The target was a DUF6301 family protein from Nocardia.

Target sequence: MENQLRLSADYDGAVRIATLAAGFDWTWYIDKDLQRFCDAAGWTITGSTKRHDALRTDLRIQSRSAKVGFVKRMFDDIYLPVTDPGDESLPWEQRQTALINTFAAVGDRLIDALGPPTRHEPGEDKAEDEALLWDRHRVWIRLEFGWREICLRLASAQWQAIADAEEKYNAGHW

Starting minibinder sequence: SRSNRWGSLKGLSREEQLKIRHEQYAELIEEIIEGKRRGDPEAQAISDAELAELIAIYLFIVRVLALPDN

This is the structural model for those sequences.
């Protein structure tokens, strides 16, 4: 039996954080949420720049980091790799296959834990444009492709609405 | 106008992007409202619910830009 080519992933960690986020009481203000979420996740804030904070996570992967994007005192998302990056020594086709297979595998675990996604964004032009989205209390939980890894993105509903409206406008909708 | 599509703001900070979008949403909303008052068919095709959505986005951007720096 042939095993699928996959990236090394922390499936249990991804499920735990997604479940935590689904039940978290989000306000999306940095001073109210960020330390409180990190405390709940067992994470630490390791750096701060004008545009983002860096977090150290507990995920069992090589890169134990996450990134928080913000404007002023509000933040719009938390970006969390849940896999190791792809093996750059492999041909592109194999690297892409590993990403696709791993996205599906993490997705299956999240579906088992959270139920069916609220929205599925198909990868029409590129496989890497695919995303699974769960609409929860004041948060969208997104499973998506990063540059060389699979990631969770925890996004505020307000910022998701802005992204959706801009996509409609740029597609010529209004 | 409908012929103008918002270009990429890649490379700008999120705050710089919101400042630009603030003006762009304001212009779009004003254009729609004035078009509806004149009876323009393109403006009339935009539902009241769609206009309210754009206004809600605009007001959210205004609120964020009014917040103090982090």
């Amino acid at each position: 039996m042939e095993n699928q080519l996959r990236l090394s992933a922390d499936y249990d960690g991804a499920v735990r954080i997604a479940t935590l986020a689904a039940g978290f009481d989000w306000t999306w203000y940095i001073d109210k949420d960020l330390q409180r979420f990190c405390d709940a996740a067992g994470w630490t804030i390791t750096g701060s720049t004008k545009r983002h904070d860096a977090l150290r996570t507990d995920l069992r992967i090589q890169s134990r980091s996450a990134k928080v994007g913000f404007v002023k005192r509000m933040f719009d998302d938390i970006y969390l790799p849940v896999t190791d990056p792809g093996d750059e020594s492999l041909p592109w086709e194999q690297r892409q296959t590993a990403l696709i297979n791993t996205f599906a595998a993490v997705g299956d675990r999240l579906i088992d834990a959270l139920g069916p996604p609220t929205r599925h964004e198909p990868g029409e032009d590129k496989a890497e444009d695919e995303a699974l989205l769960w609409d929860r209390h004041r948060v969208w939980i997104r499973l998506e492709f990063g540059w060389r890894e699979i990631c969770l993105r925890l996004a505020s509903a307000q910022w998701q609405a802005i992204a959706d409206a801009e996509e409609k406008y740029n597609a010529g909708h209004w | 106008s409908r012929s103008n599509r918002w270009g990429s703001l890649k490379g700008l900070s999120r705050e710089e992007q919101l400042k630009i979008r603030h003006e762009q949403y304001a212009e779009l909303i004003e254009e729609i409202i004035e078009g509806k008052r004149r009876g323009d068919p393109e403006a009339q095709a935009i539902s009241d619910a769609e206009l309210a959505e754009l206004i809600a986005i605009y007001l959210f951007i205004v609120r964020v830009l009014a917040l103090p720096d982090n």

All structures and outcomes below were computed by prediction, not measured, and may not reflect real binding.

## Mutant 1: L12P, E23V

Variant L12P/E23V was annotated as affinity-enhancing in the prediction and became the current lead. Binder loop residue 12 only grazed target R51 as either leucine or proline, and position 23 in helix 1 had no stable contact in either form. The pose shifted, however, so that binder Q24 and Y25 met target Y169 while binder R5 and W6 left it. This rearrangement may explain the gain, but neither mutation could be credited alone.

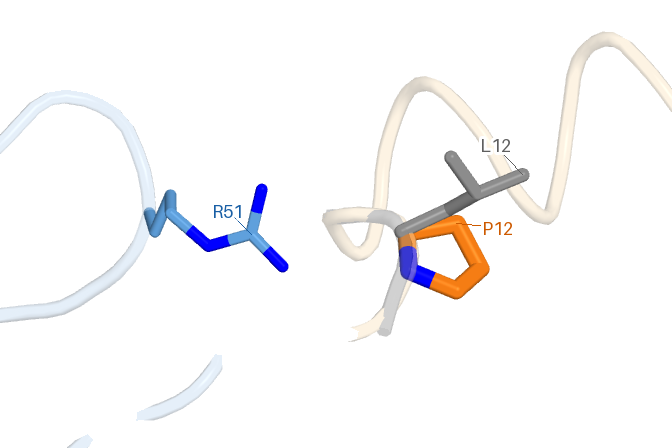
L12P near target R51, with the old binder laid onto the new pose (old side chain gray, new side chain orange, target residues blue). Throughout, dashed lines are the polar contacts of just the one model drawn; the text counts only contacts that most of the models share.

## Mutant 2: R5M, G7Q, L54I

In the presence of R5M, G7Q and L54I, predicted binding appeared diminished, and the current lead was kept. In the binder's first loop, position 5 stayed out of contact, while Q7 gained a hydrogen bond to target Y79. In helix 3, L54 had rested against target W174, whereas I54 met Y169. The pose moved, taking binder Q24 and Y25 off Y169 and breaking a backbone hydrogen bond from binder G11 to target R51. These losses presumably outweighed the new bond.

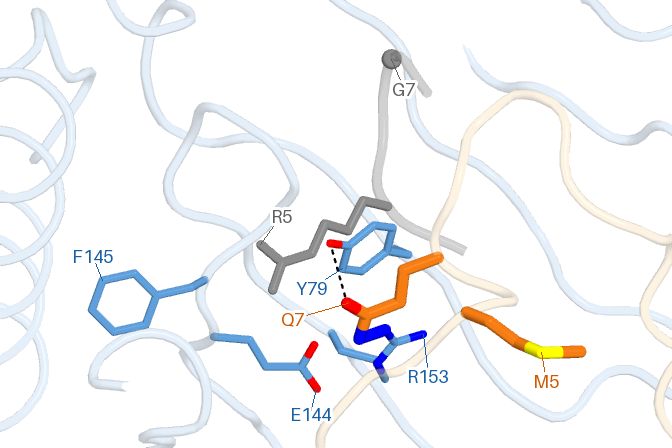
G7Q and R5M with target Y79, E144, F145 and R153, the old binder laid onto the new pose.

## Mutant 3: Y25F

With Y25F, the binder likely ranked above the current lead in predicted affinity, and the mutation was carried forward. In helix 1, Y25 had touched target Y169; F25 kept that contact and added target A165. Binder I61 also reached target I162. Removing the hydroxyl probably let the ring sit more comfortably against the nonpolar face of this target helix.

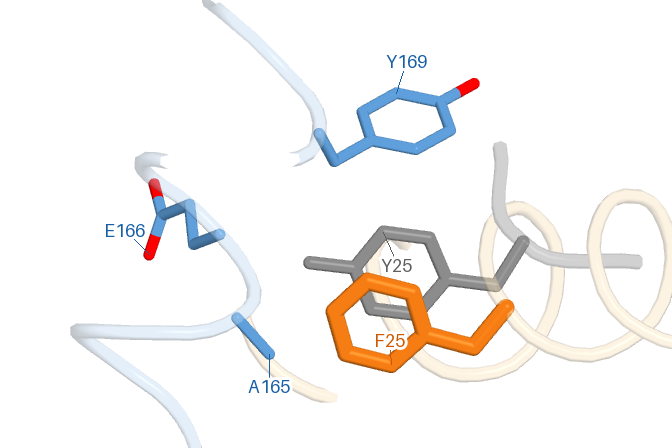
Y25F with target A165, E166 and Y169.

## Mutant 4: V64K

Predicted binding fell sharply with V64K, which was not kept. V64, in binder helix 3, had made a hydrophobic contact with target V71, but the mutant had no reliable pose from which to read new contacts. A long, charged side chain may have been hard to accommodate there in this particular sequence background.

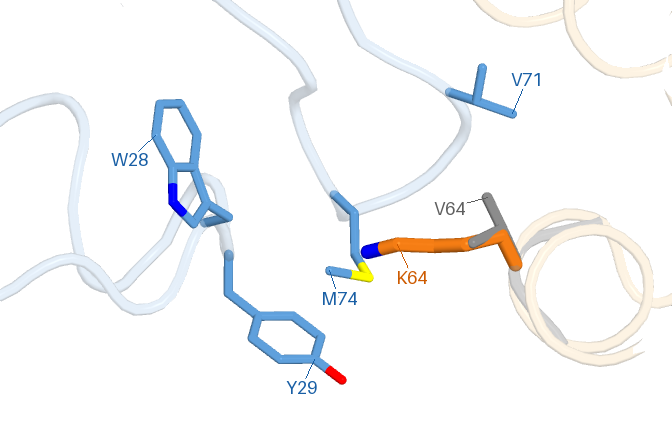
V64K laid onto the earlier design's pose, with target W28, Y29, V71 and M74.

## Mutant 5: Q24R, V64K

The Q24R/V64K pair was predicted to reduce affinity greatly, leaving the current lead in place. Binder Q24 had lain against target Y169 and V64 against target V71, but again the complex could not be modelled with confidence. Since V64K alone had done the same, Q24R could not be blamed; it simply did not rescue the lysine.

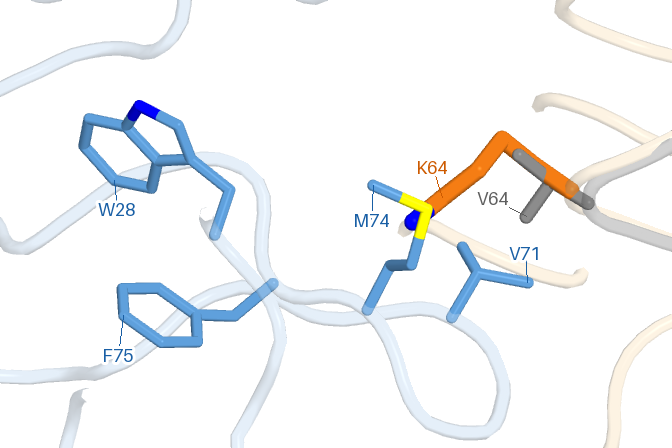
V64K laid onto the earlier design's pose, with target W28, V71, M74 and F75.

## Mutant 6: P12L, E30R, V64K

Variant P12L/E30R/V64K was classed as affinity-enhancing in the prediction and became the current lead. The restored loop leucine lost proline's marginal contact with target R51, and position 30 in helix 1 stayed out of contact. In a shifted pose, K64 lay along target V71 and M74, formed a salt bridge with D76 and hydrogen-bonded to Q158. Binder R2 and W6 also reached target Y169, and R2 bonded to the backbone of target W174, although binder E15 left V71.

Lysine plausibly suited the site because its aliphatic stem could replace valine while its amine found polar partners. Given mutants 4 and 5, this fit seemed to require P12L, E30R or both.

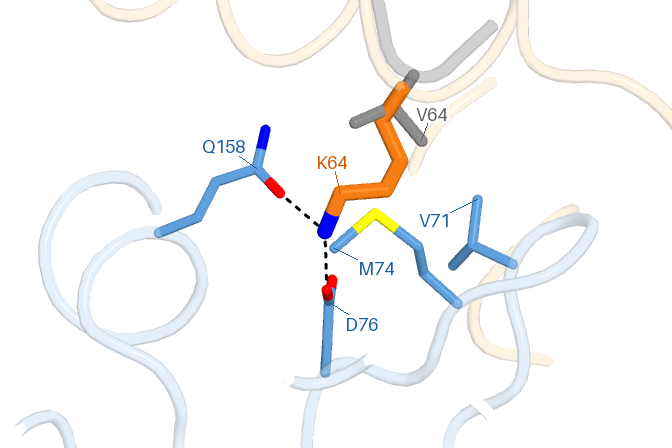
V64K with target V71, M74, D76 and Q158.

## Mutant 7: E16I, L28F, P68V

With E16I, L28F and P68V present, modelled binding appeared greatly diminished, and none was retained. In helix 1, position 16 remained out of contact, and F28 touched target Y169 and W174 just as leucine had. In the last loop, V68 moved to target V71, giving up proline's contact and backbone hydrogen bond with target R73. Binder R2 and E15 lost their hydrogen bonds to the target backbone, and binder R14 left target W159. A disturbed loop or crowding by phenylalanine could each have contributed.

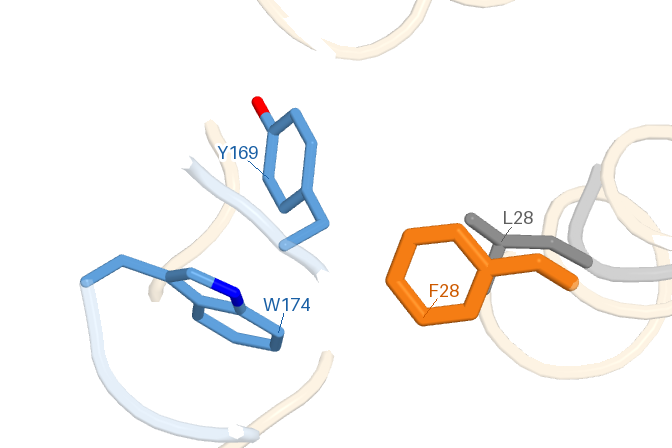
L28F with target Y169 and W174.

## Mutant 8: N4Q

N4Q likely placed the binder alongside the current lead in predicted affinity, and was not adopted. N4, in the first loop, had no persistent contact, whereas Q4 made a backbone hydrogen bond to target Y169. Such a bond needs no particular side chain and apparently added little here.

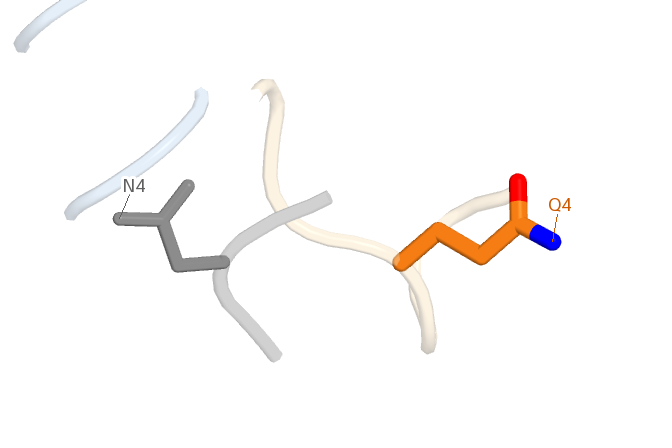
N4Q, with the old binder laid onto the new pose and no target residue close enough to be drawn.

## Mutant 9: N70S

Computed binding stayed about level with N70S, and the current lead stood. The binder's terminal asparagine had touched target I30 and R73; the shorter serine kept only R73, while binder K64 gained packing against target Q158. The I30 contact therefore seemed dispensable, or was offset.

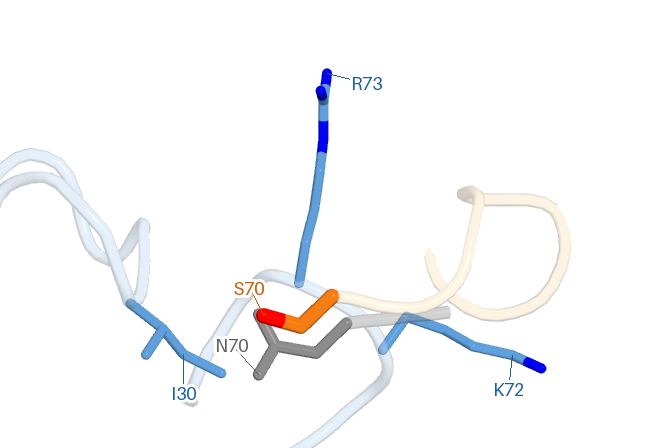
N70S with target I30, K72 and R73.

## Mutant 10: L54M

The L54M substitution reduced predicted affinity and was discarded. Like isoleucine in mutant 2, methionine at this helix 3 position met target Y169 instead of W174. The binder's first loop also rearranged: R5 and W6 engaged target N170, but R2 and W6 left Y169, and R2 lost its bond to W174. Leucine's shape, beyond its hydrophobicity, seemed to suit the target tryptophan.

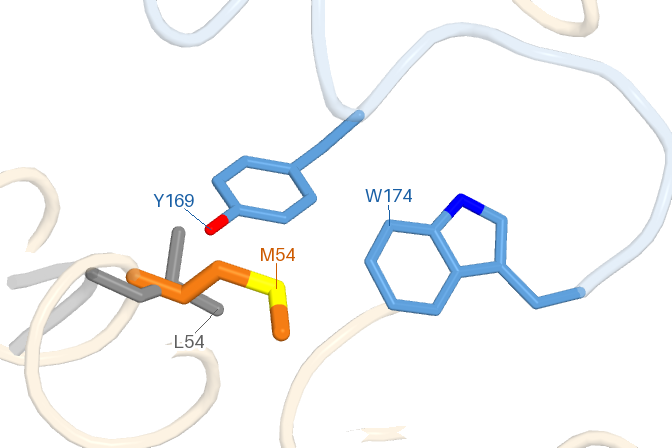
L54M with target Y169 and W174.

## Mutant 11: E15K

Variant E15K was marked as affinity-lowering in the prediction and was not kept. E15, in binder helix 1, had formed a salt bridge with target K72 and a hydrogen bond to its backbone. K15 instead put a positive charge beside that lysine, and binder P68 lost its hold on neighboring target R73. Replacing attraction with repulsion probably loosened the grip on this basic loop.

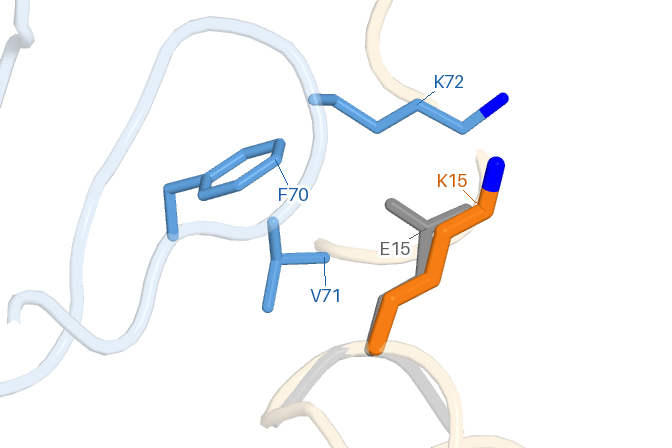
E15K with target F70, V71 and K72.

## Mutant 12: Q24R

In the presence of Q24R, predicted binding appeared enhanced, and this mutant became the current lead. Position 24 in helix 1 no longer touched the target in this background, and arginine did not either. Elsewhere, binder R2 gained a hydrogen bond to the backbone of target G172. Binder R14 traded packing against target V71, D76 and W159 for a salt bridge with D77, close to the like-charged R153. The benefit seemed indirect, and the contacts did not reveal how it arose.

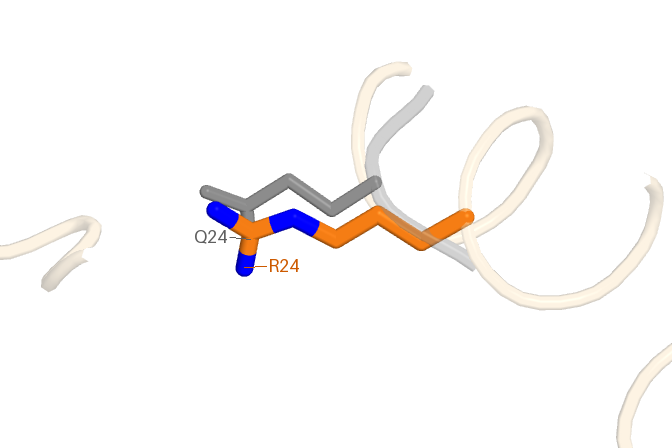
Q24R, with no target residue close enough to be drawn.

## Mutant 13: I57K

With I57K, the binder ranked far below the current lead in predicted affinity, and isoleucine was retained. I57, in helix 3, had nestled against target A161 and I162, and no dependable pose emerged with lysine. This nonpolar patch probably offered no partner for a buried charge.

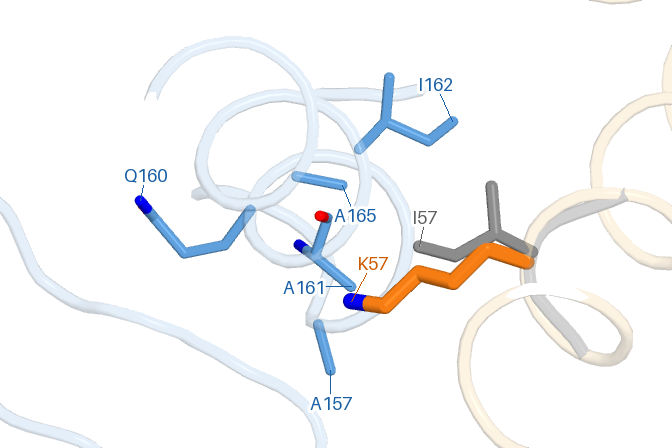
I57K laid onto the earlier design's pose, with target A157, Q160, A161, I162 and A165.

## Mutant 14: I57V, L67A, P68S

Predicted binding went down with I57V, L67A and P68S, so the current lead remained. V57 preserved isoleucine's contacts with target A161 and I162. In the last loop, L67 had spanned target Y29, K72 and M74, but alanine reached only M74, and S68 replaced proline's packing against target R73 with a backbone hydrogen bond. Binder R2 also lost target G172, and binder R21 lost target I162. Smaller side chains probably buried less surface, though no mutation was isolated.

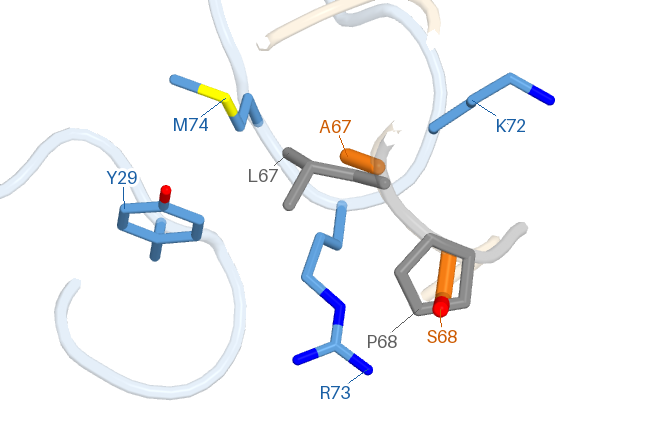
L67A and P68S with target Y29, K72, R73 and M74.

## Mutant 15: R2W, K64A, P68K

Together, R2W, K64A and P68K lowered the expected affinity and were not adopted. W2 lost arginine's hydrogen bond to target G172 and only brushed W174. A64 could not form lysine's salt bridge with target D76 and scarcely reached V71 and K72. K68 made only glancing contact with target K72 and R73, both positive like itself. Binder R14 regained target V71 and D76, but binder R21 lost packing against target E166 and binder E50 its bond to target H173. Any of the three mutations could have contributed.

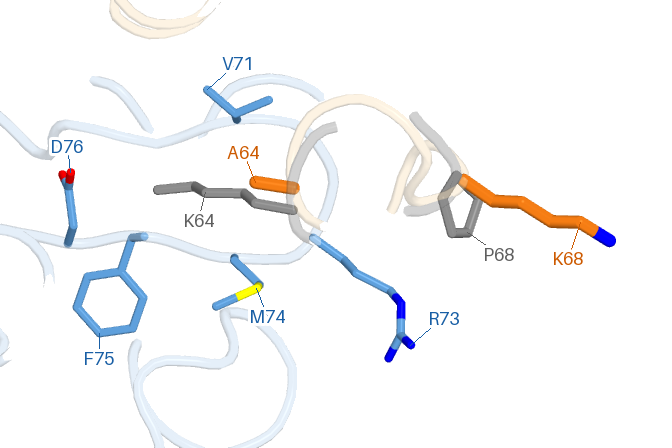
K64A and P68K with target V71, R73, M74, F75 and D76.

## Overall best design

Mutant 12 was the best design, with a confidently modelled interface and far better predicted binding than the start. It carried E23V, Q24R, Y25F, E30R and V64K, with position 12 back to leucine.

Final sequence: SRSNRWGSLKGLSREEQLKIRHVRFAELIREIIEGKRRGDPEAQAISDAELAELIAIYLFIVRKLALPDN

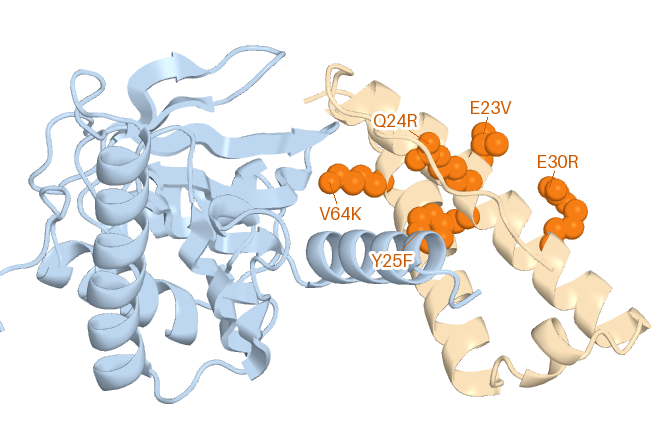
The final complex, with the target pale blue, the binder pale orange and side chains that differ from the start as orange spheres.

The predictions favored nonpolar side chains along the target's last helix and tail: binder F25 against A165, I57 against A161 and I162, and L28 and L54 against W174. Binder F60 and I61 also covered target I162, and binder L18 covered target V71, though these were never varied.

Around target V71 to D77, the predictions favored matched charges: binder E15 and D69 opposite K72, and binder R14 opposite D76 and D77. Binder K64 suited V71, M74 and D76, but only once P12L and E30R accompanied it. Binder L67 and P68 covered the same target hairpin, and every mutant that replaced them fared worse, though always with other mutations present.

Changes to avoid, by these predictions, were a positive charge facing target K72, lysine at binder position 57, and methionine (or possibly isoleucine) in place of binder L54. Conservative changes at binder positions 4 and 70 mattered little.